Researcher: The target is a lipocalin-like protein from Chitinophaga.

Target sequence: MKRLLVLLIMFTGFVNVTHGQQEASDSIAILGEWNIFGVQAEMYSQQDGILLEKRSTDPRVEDGQLKMGIPQHIRFTEDSCFLGGREAIAGGYDLIRGGLLRVKQVINSRIPAIMKTYQYVLAPGVLTLTLPSVYYQDTGRGEAVKVVYQCQYKRN

Starting minibinder sequence: EEIDEEKARKIRELAEFMKENVSSYFKHDDDYKESFKKIFKKLDKADNEEKLEILKALVPDTYPYLIRNPELFDEMLDYLRELQ

Here is the predicted structure of the unmutated complex.
């Protein structure tokens, strides 16, 4: 009985430490340059929440629907996040508990900064960002849908 | 290269189009909602030249929403083409 209690305490403590170290490890592991290699879309019915469709697309094909809004390249430094081209000045970022990436996007001094929050999953050599959900009426299906896009990046 | 009355009307229409179509995007992101609330407040007070500059700067950040709604995307492109 005492031996079982000691093992439970050590196991619980290990789990807690590992969770806290995940964010600190991510702050190092995310550094550098990332190149997009996949985009996955999941479409759900707004009425009952059922998955209607899941598709993958090659983000390097000229897909006008994704080209301007999804960065092909991302660079993280210790204090800045640089998204894609040269049209926006990169700002600071934070990795937040629960797998959230918050980016402050500064366009210029005359326009208020845009704060964006992505869901992120960081695995060895792979970064996955989830865009905010999009809600619209799908004319082809005749129903309201929710679409979730996940963008996958490989380390450069 | 001056902004005439017809072009000014199209700039105002594009501003309203952008505001209407980005608003549902705010639904689940308070930081994004507050950011665009401030930007739209500045847009409402801007003259036509500044309105156009703000709208052009916002296209990259609104593009993912607009391209998922192709009727709105085509309408926006028509407005931008005429404002060039």
């Amino acid at each position: 009985m005492k031996r079982l209690l000691v093992l439970l305490i050590m196991f619980t403590g290990f789990v807690n430490v590992t969770h806290g170290q995940q964010e600190a490890s991510d702050s190092i592991a995310i550094l550098g340059e990332w190149n997009i290699f996949g985009v996955q879309a999941e479409m759900y019915s707004q009425q009952d929440g059922i998955l209607l469709e899941k598709r993958s697309t090659d983000p390097r094909v000229e897909d006008g629907q994704l080209k301007m809004g999804i960065p092909q390249h991302i660079r993280f430094t210790e204090d800045s996040c640089f998204l894609g081209g040269r049209e926006a000045i990169a700002g600071g970022y934070d990795l937040i508990r629960g797998g959230l990436l918050r980016v402050k996007q500064v366009i210029n001094s005359r326009i208020p900064a845009i704060m964006k929050t992505y869901q992120y999953v960081l695995a060895p050599g792979v970064l996955t960002l989830t865009l905010p959900s999009v809600y619209y009426q799908d004319t082809g299906r005749g129903e309201a849908v929710k679409v979730v896009y996940q963008c996958q990046y490989k380390r450069n | 290269e001056e902004i005439d009355e017809e072009k000014a009307r199209k700039i105002r229409e594009l501003a309203e189009f952008m505001k209407e179509n980005v608003s549902s995007y705010f639904k689940h992101d308070d930081d994004y909602k507050e950011s665009f609330k401030k930007i739209f407040k500045k847009l409402d007070k801007a003259d036509n030249e500044e309105k156009l500059e703000i709208l052009k700067a916002l296209v990259p950040d609104t593009y993912p929403y607009l391209i998922r709604n192709p009727e709105l995307f085509d309408e926006m492109l028509d407005y931008l083409r005429e404002l060039q």

Modeller: All structures and binding outcomes here are computer predictions, not measurements.

Researcher: What does H28K+D29G+D61P+R68K do to the binder?

Modeller: It ranks worse than the start and has no reliable placement. Originally, binder His28 rests against target Tyr135, while binder Asp61 hydrogen-bonds to target Gln105 and forms a salt bridge with Lys116. Proline may also strain binder helix 3, but these changes cannot be judged separately.

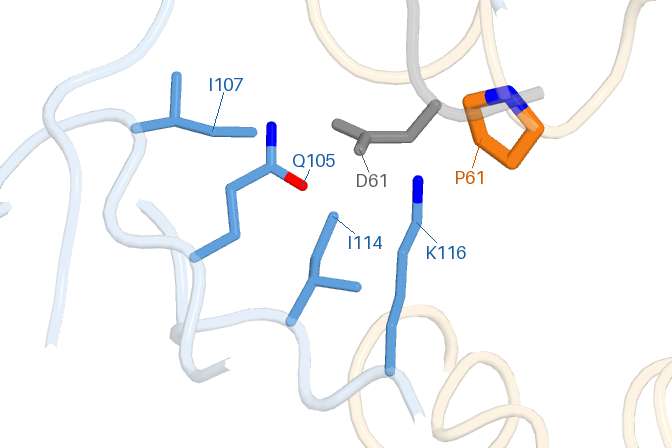
D61P overlaid on the earlier pose, with the old side chain gray, the new one orange, and target Gln105, Ile107, Ile114 and Lys116 blue. Only one of the repeated predictions is pictured each time, with dashes for its possible hydrogen bonds; a bond that most other predictions lack is treated as absent in the text.

Researcher: And D31E?

Modeller: It is predicted to bind more weakly. Asp31, in binder helix 2, pairs with target Arg102 and touches Met115. Glutamate keeps the charge and adds length, but its pose is uncertain, so contacts cannot explain the loss.

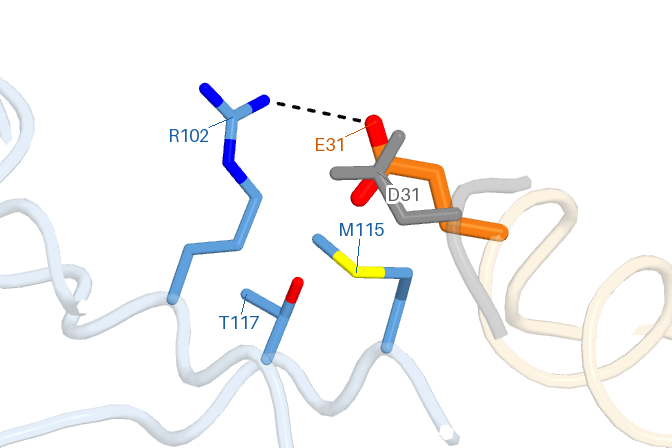
D31E beside target Arg102, Met115 and Thr117.

Researcher: How does I39V+L58Y fare?

Modeller: It is a predicted loss, without a dependable pose. Binder Ile39 nestles against target Ile111, Pro112 and Ile114, whereas binder Leu58 only grazes Ile114. Valine may cover this hydrophobic patch less well, or tyrosine may crowd it.

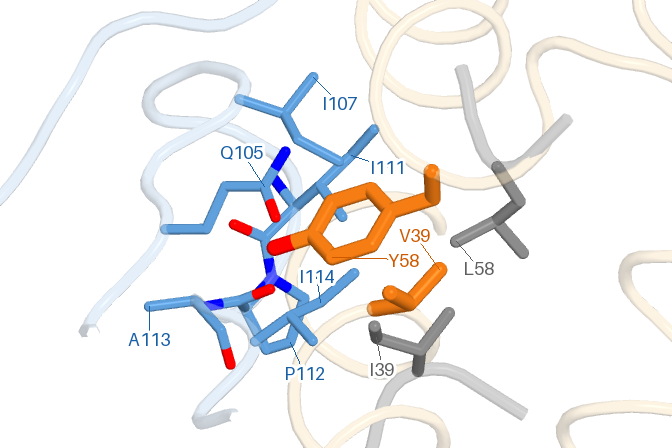
I39V+L58Y overlaid on the earlier pose, near target Ile107, Ile111, Pro112 and Ile114.

Researcher: What about F36A+Y63W?

Modeller: This candidate ranks about the same, so the start remains the baseline. Binder Phe36 originally meets target Ile114, and binder Tyr63 lies along target Gly64 through Met68. The new placement is unresolved; the changes could be neutral or could cancel.

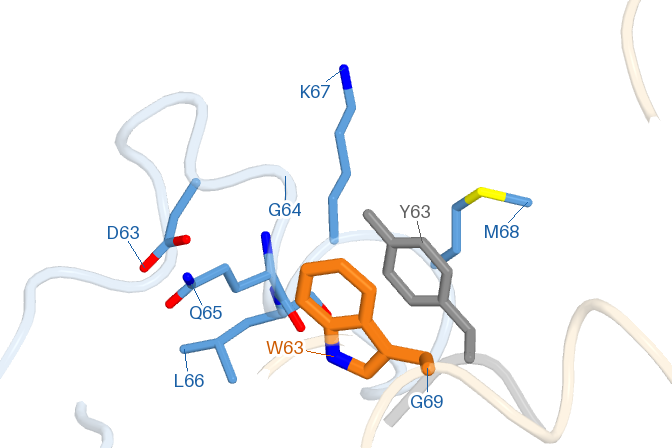
Y63W overlaid on the earlier pose, beside target Asp63 through Gly69.

Researcher: And Y63W alone?

Modeller: It is predicted to bind more tightly and becomes the baseline. Trp63, in binder helix 3, reaches target Leu66, Gly69, Ile70 and Tyr149 and hydrogen-bonds to the Gly69 backbone. The larger ring plausibly suits this surface better. By inference, F36A cancels that benefit, perhaps by removing hydrophobic contact with target Ile114.

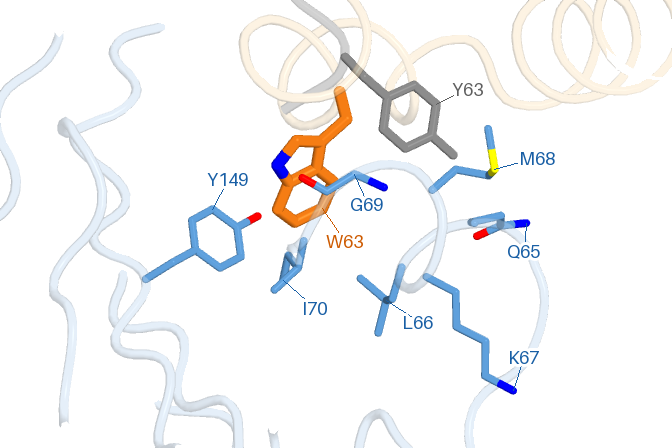
Y63W among target Leu66, Gly69, Ile70 and Tyr149.

Researcher: What comes of S24G+I54L?

Modeller: A large predicted loss. In the baseline, binder Ser24 brushes target Tyr135 and binder Ile54 sits against target Ile111; the candidate cannot be placed reliably. Flexible glycine could loosen helix 1, or leucine's different branching could spoil the fit.

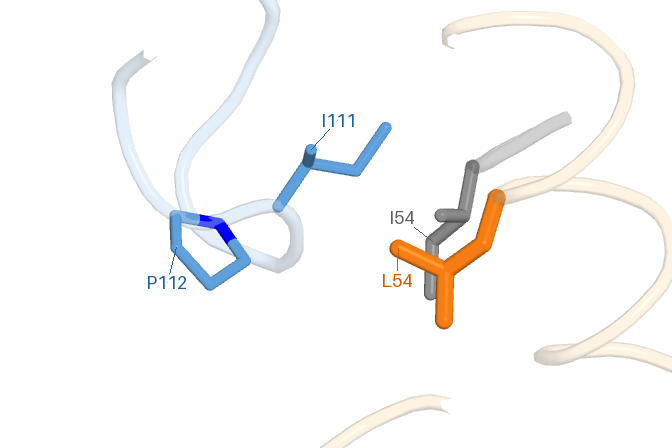
I54L beside target Ile111 and Pro112.

Researcher: How about Y32I+D61A?

Modeller: It ranks better, and both changes carry forward. Binder Ile32 keeps tyrosine's contacts with target Lys116 and Pro132 but leaves Ile114, while binder Ala61 gives up the salt bridge to Lys116. The pose shifts: binder Arg68 gains a hydrogen bond to target Tyr149, as binder Glu53, Ala57 and Trp63 lose interactions with target Asn108, Ile107 and Tyr149, respectively. The smaller side chains may allow better seating overall, though neither earns individual credit.

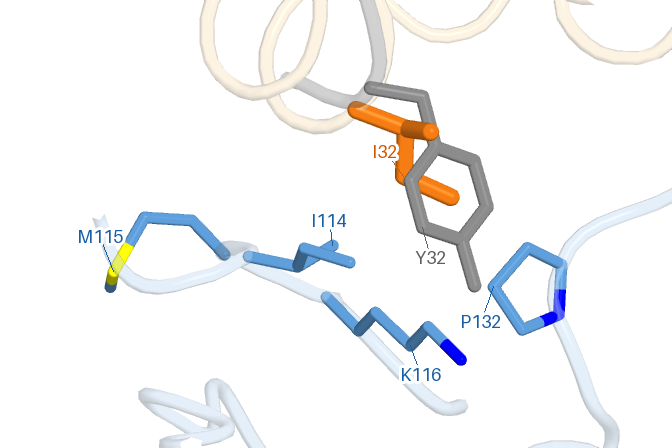
Y32I near target Ile114, Met115, Lys116 and Pro132.

Researcher: What is the effect of Y25W+D31A?

Modeller: The predicted effect is negative. Binder Trp25 retains the backbone hydrogen bond to target Tyr135 but loses tyrosine's contacts with Val134 and Tyr136. Binder Ala31 still touches target Met115, yet has no carboxylate for Arg102 or Thr117. A new salt bridge from binder Glu50 to target Arg110 apparently fails to compensate.

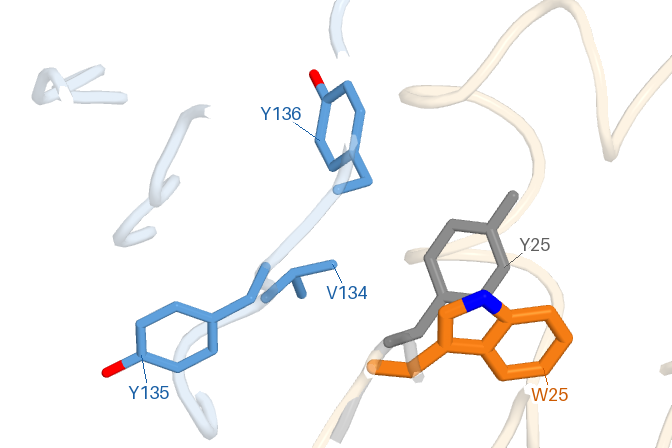
Y25W beside target Val134, Tyr135 and Tyr136.

Researcher: And I32P+R68F?

Modeller: It ranks far worse, with no trustworthy placement. Proline may distort binder helix 2 where it faces target Lys116 and Pro132, and phenylalanine cannot reproduce binder Arg68's hydrogen bond to target Tyr149. Either could matter.

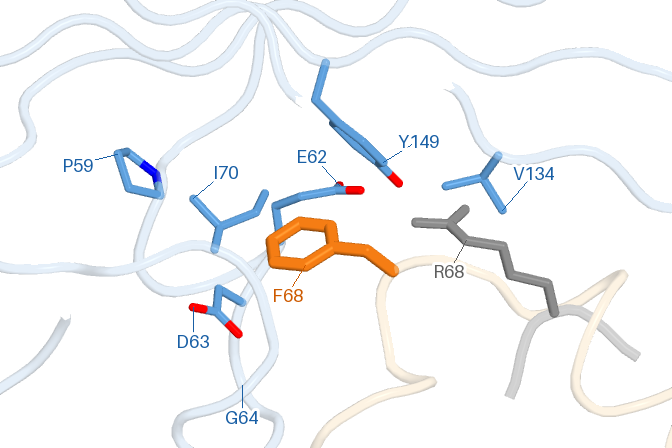
R68F overlaid on the earlier pose, near target Glu62, Ile70, Val134 and Tyr149.

Researcher: What does R68H do?

Modeller: Predicted binding is essentially unchanged, and the baseline stays. Binder His68 keeps contact with target Tyr136 but lacks the hydrogen bond to Tyr149, suggesting that this bond is dispensable here.

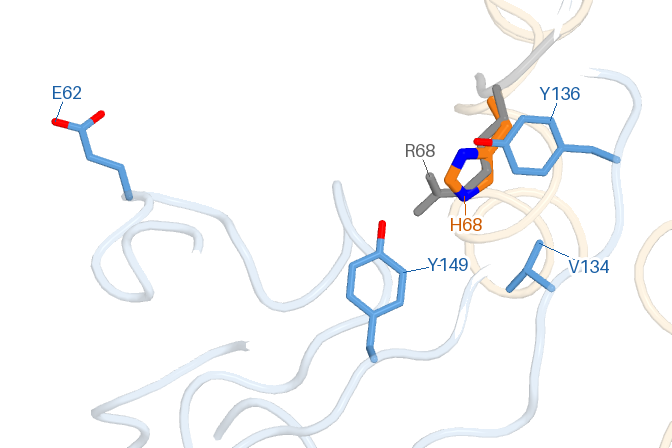
R68H near target Glu62, Val134, Tyr136 and Tyr149.

Researcher: How does D31E+I39V+A61P+Y65A compare?

Modeller: It is far inferior by the score. Binder Glu31 preserves aspartate's partners, but binder Val39 trades target Ile114 for Ile111, and binder Ala65 loses target Val134. Binder Pro61 only skims the target and may bend helix 3. Reduced hydrophobic coverage and helix strain are both plausible causes.

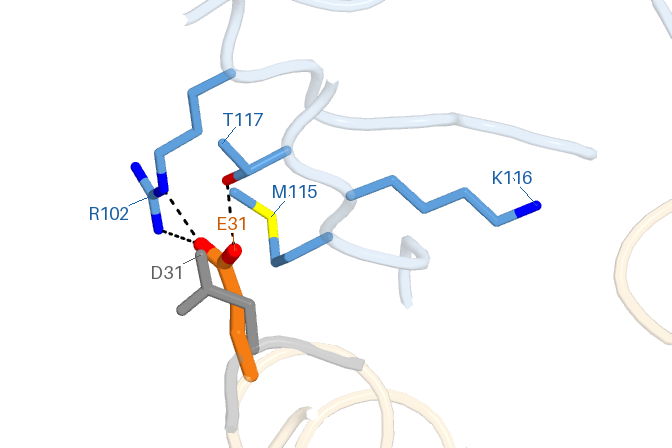
D31E beside target Arg102, Met115, Lys116 and Thr117.

Researcher: What about K27H+I39R?

Modeller: It is predicted to bind much more weakly, and its pose is unclear. Binder Lys27 ordinarily hydrogen-bonds to target Gln46 and lies against Tyr135, which the shorter histidine may not manage. Binder Arg39 would bring a charge to the nonpolar surface of target Pro112 and Ile114.

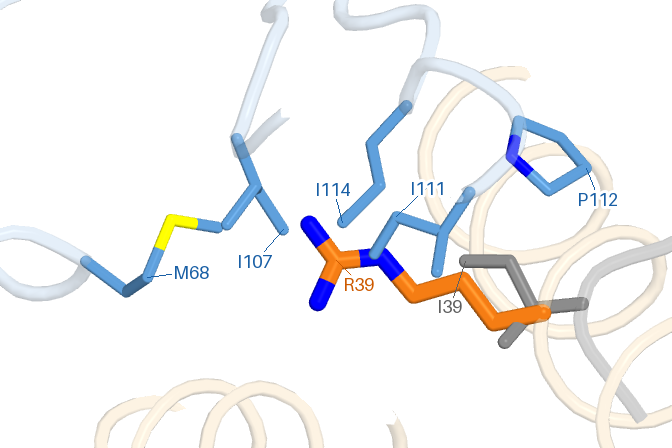
I39R overlaid on the earlier pose, near target Ile111, Pro112 and Ile114.

Researcher: And Y25R+D29N+I32N+Y65E?

Modeller: The predicted effect is strongly negative. Binder Arg25 loses tyrosine's hold on target Val134 through Tyr136, binder Glu65 leaves Val134, and binder Asn32 moves to target Met115. In the altered pose, binder Arg68 also parts from target Tyr136 and Tyr149. Together, these polar replacements seem poorly matched to this largely hydrophobic face.

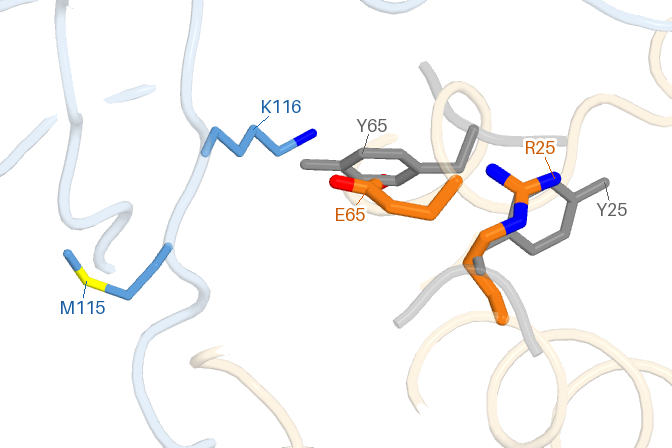
Y25R+Y65E near target Met115 and Lys116, with the old binder overlaid on the new pose.

Researcher: What happens with D31E+A57D+P60K+R68H?

Modeller: It is a predicted gain and becomes the baseline. Binder Asp57 replaces alanine's glancing contacts with a hydrogen bond to target Asn108, a salt bridge to Arg110 and contact with Ile111. Binder His68 meets target Val134, Tyr136 and Tyr149, hydrogen-bonding to the last, and binder Ile67 now reaches target Lys67. Binder Glu31 keeps the same partners, while Lys60 has no stable one. Asp57's charge pairing is an appealing explanation, but no candidate isolates it.

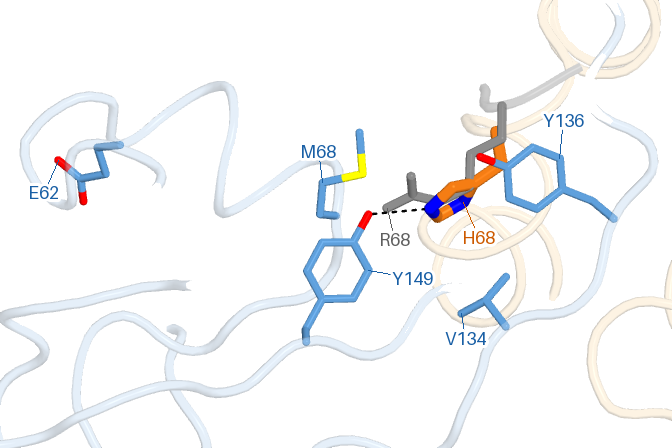
R68H among target Met68, Val134, Tyr136 and Tyr149.

Researcher: How does P70Q fare?

Modeller: It ranks far worse. Neither residue at this position in binder helix 4 steadily touches the target, and contacts even appear elsewhere, such as binder Phe26 with target Val134. The contacts do not explain the loss; proline might help set the binder's local shape.

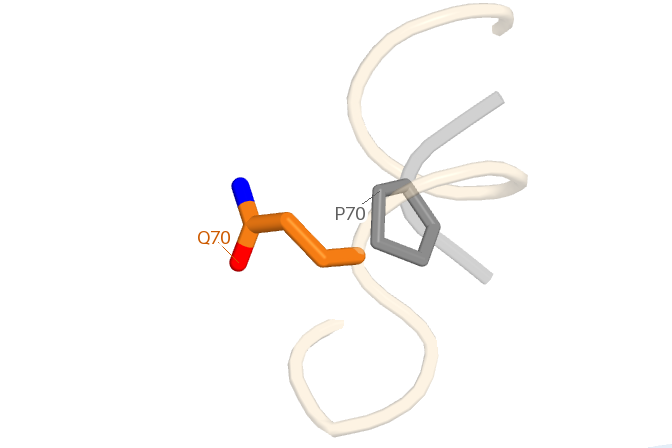
P70Q, with no target residue near enough to draw.

Researcher: And Y25V+P70Q?

Modeller: It is inferior to the baseline by the score. Binder Val25 keeps the backbone bond to target Tyr135 and touches Val134 instead of Tyr136. Binder His68 loses Val134, binder Tyr65 gains a hydrogen bond to target Lys116, and binder Gln70 stays off the interface. The loss is milder than with P70Q alone, so valine may partly offset it.

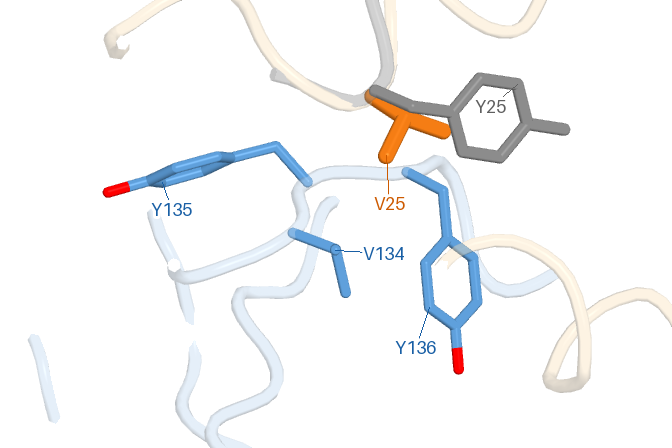
Y25V beside target Val134, Tyr135 and Tyr136.

Researcher: What does A46L do?

Modeller: It is predicted to bind more weakly. This binder loop position has no lasting target contact either way, yet the pose moves. Binder Lys42, Glu53 and Asp57 lose their interactions with target Arg110, which may outweigh new contacts from binder Lys42 to target Ile111 and Pro112, and from binder Tyr25 to target Val134.

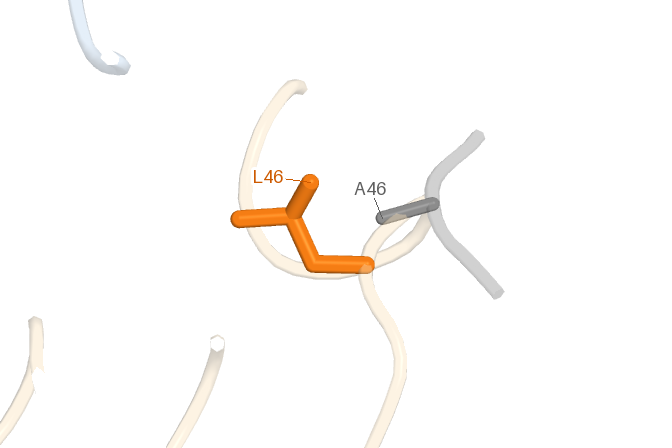
A46L, with no target residue within drawing range.

Researcher: What about I54V+I67V?

Modeller: It is a large predicted loss. Both changes shorten side chains in binder helix 3: Val54 keeps target Ile111 but loses Arg110, and Val67 no longer reaches target Lys67. Binder Asp57 also loses target Arg110 and Ile111, although binder Ala61 gains target Ile107. Isoleucine's extra reach seems useful at one or both positions.

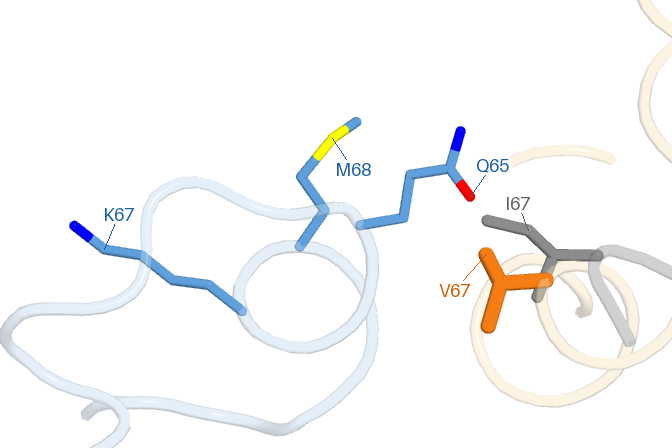
I67V near target Gln65, Lys67 and Met68.

Researcher: Which design is best overall?

Modeller: The one carrying D31E+Y32I+A57D+P60K+D61A+Y63W+R68H. It ranks far better than the start, and its interface is predicted with confidence.

Its sequence: EEIDEEKARKIRELAEFMKENVSSYFKHDDEIKESFKKIFKKLDKADNEEKLEILKDLVKATWPYLIHNPELFDEMLDYLRELQ

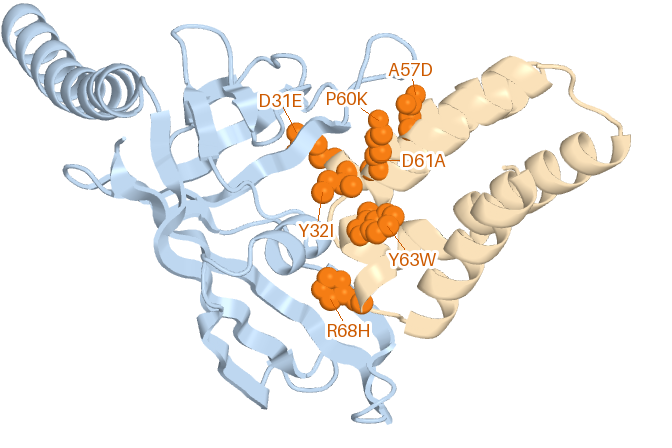
The whole final complex, with the target pale blue, the binder pale orange and side chains differing from the start as orange spheres.

Researcher: What does this target want from a binder?

Modeller: The predictions favor hydrophobic coverage of target Ile111, Pro112 and Ile114 by binder Phe36, Ile39 and Ile54, with binder Ile32 against target Lys116 and Pro132, accompanied by a small Ala61. They favor rings, binder Tyr25, His28, Tyr65 and His68, along target Val134 through Tyr136, although arginine also serves at 68 and valine preserves the backbone bond at 25. Bulky binder Trp63 and Ile67 flank target Lys67.

Around these patches, the favored design places acids at binder 31 and 57, opposite target Arg102 and Arg110, though glutamate at 31 shows no advantage alone. Binder Lys27 and Ser35 add hydrogen bonds to target Gln46 and the Met115 backbone.

The predictions disfavor candidates that put proline within helices, trim the hydrophobic side chains at binder 39, 54, 65 or 67, or bring charge onto the nonpolar patches, although that evidence comes from combined changes. They also favor keeping binder Ala46 and Pro70, even though neither steadily touches the target.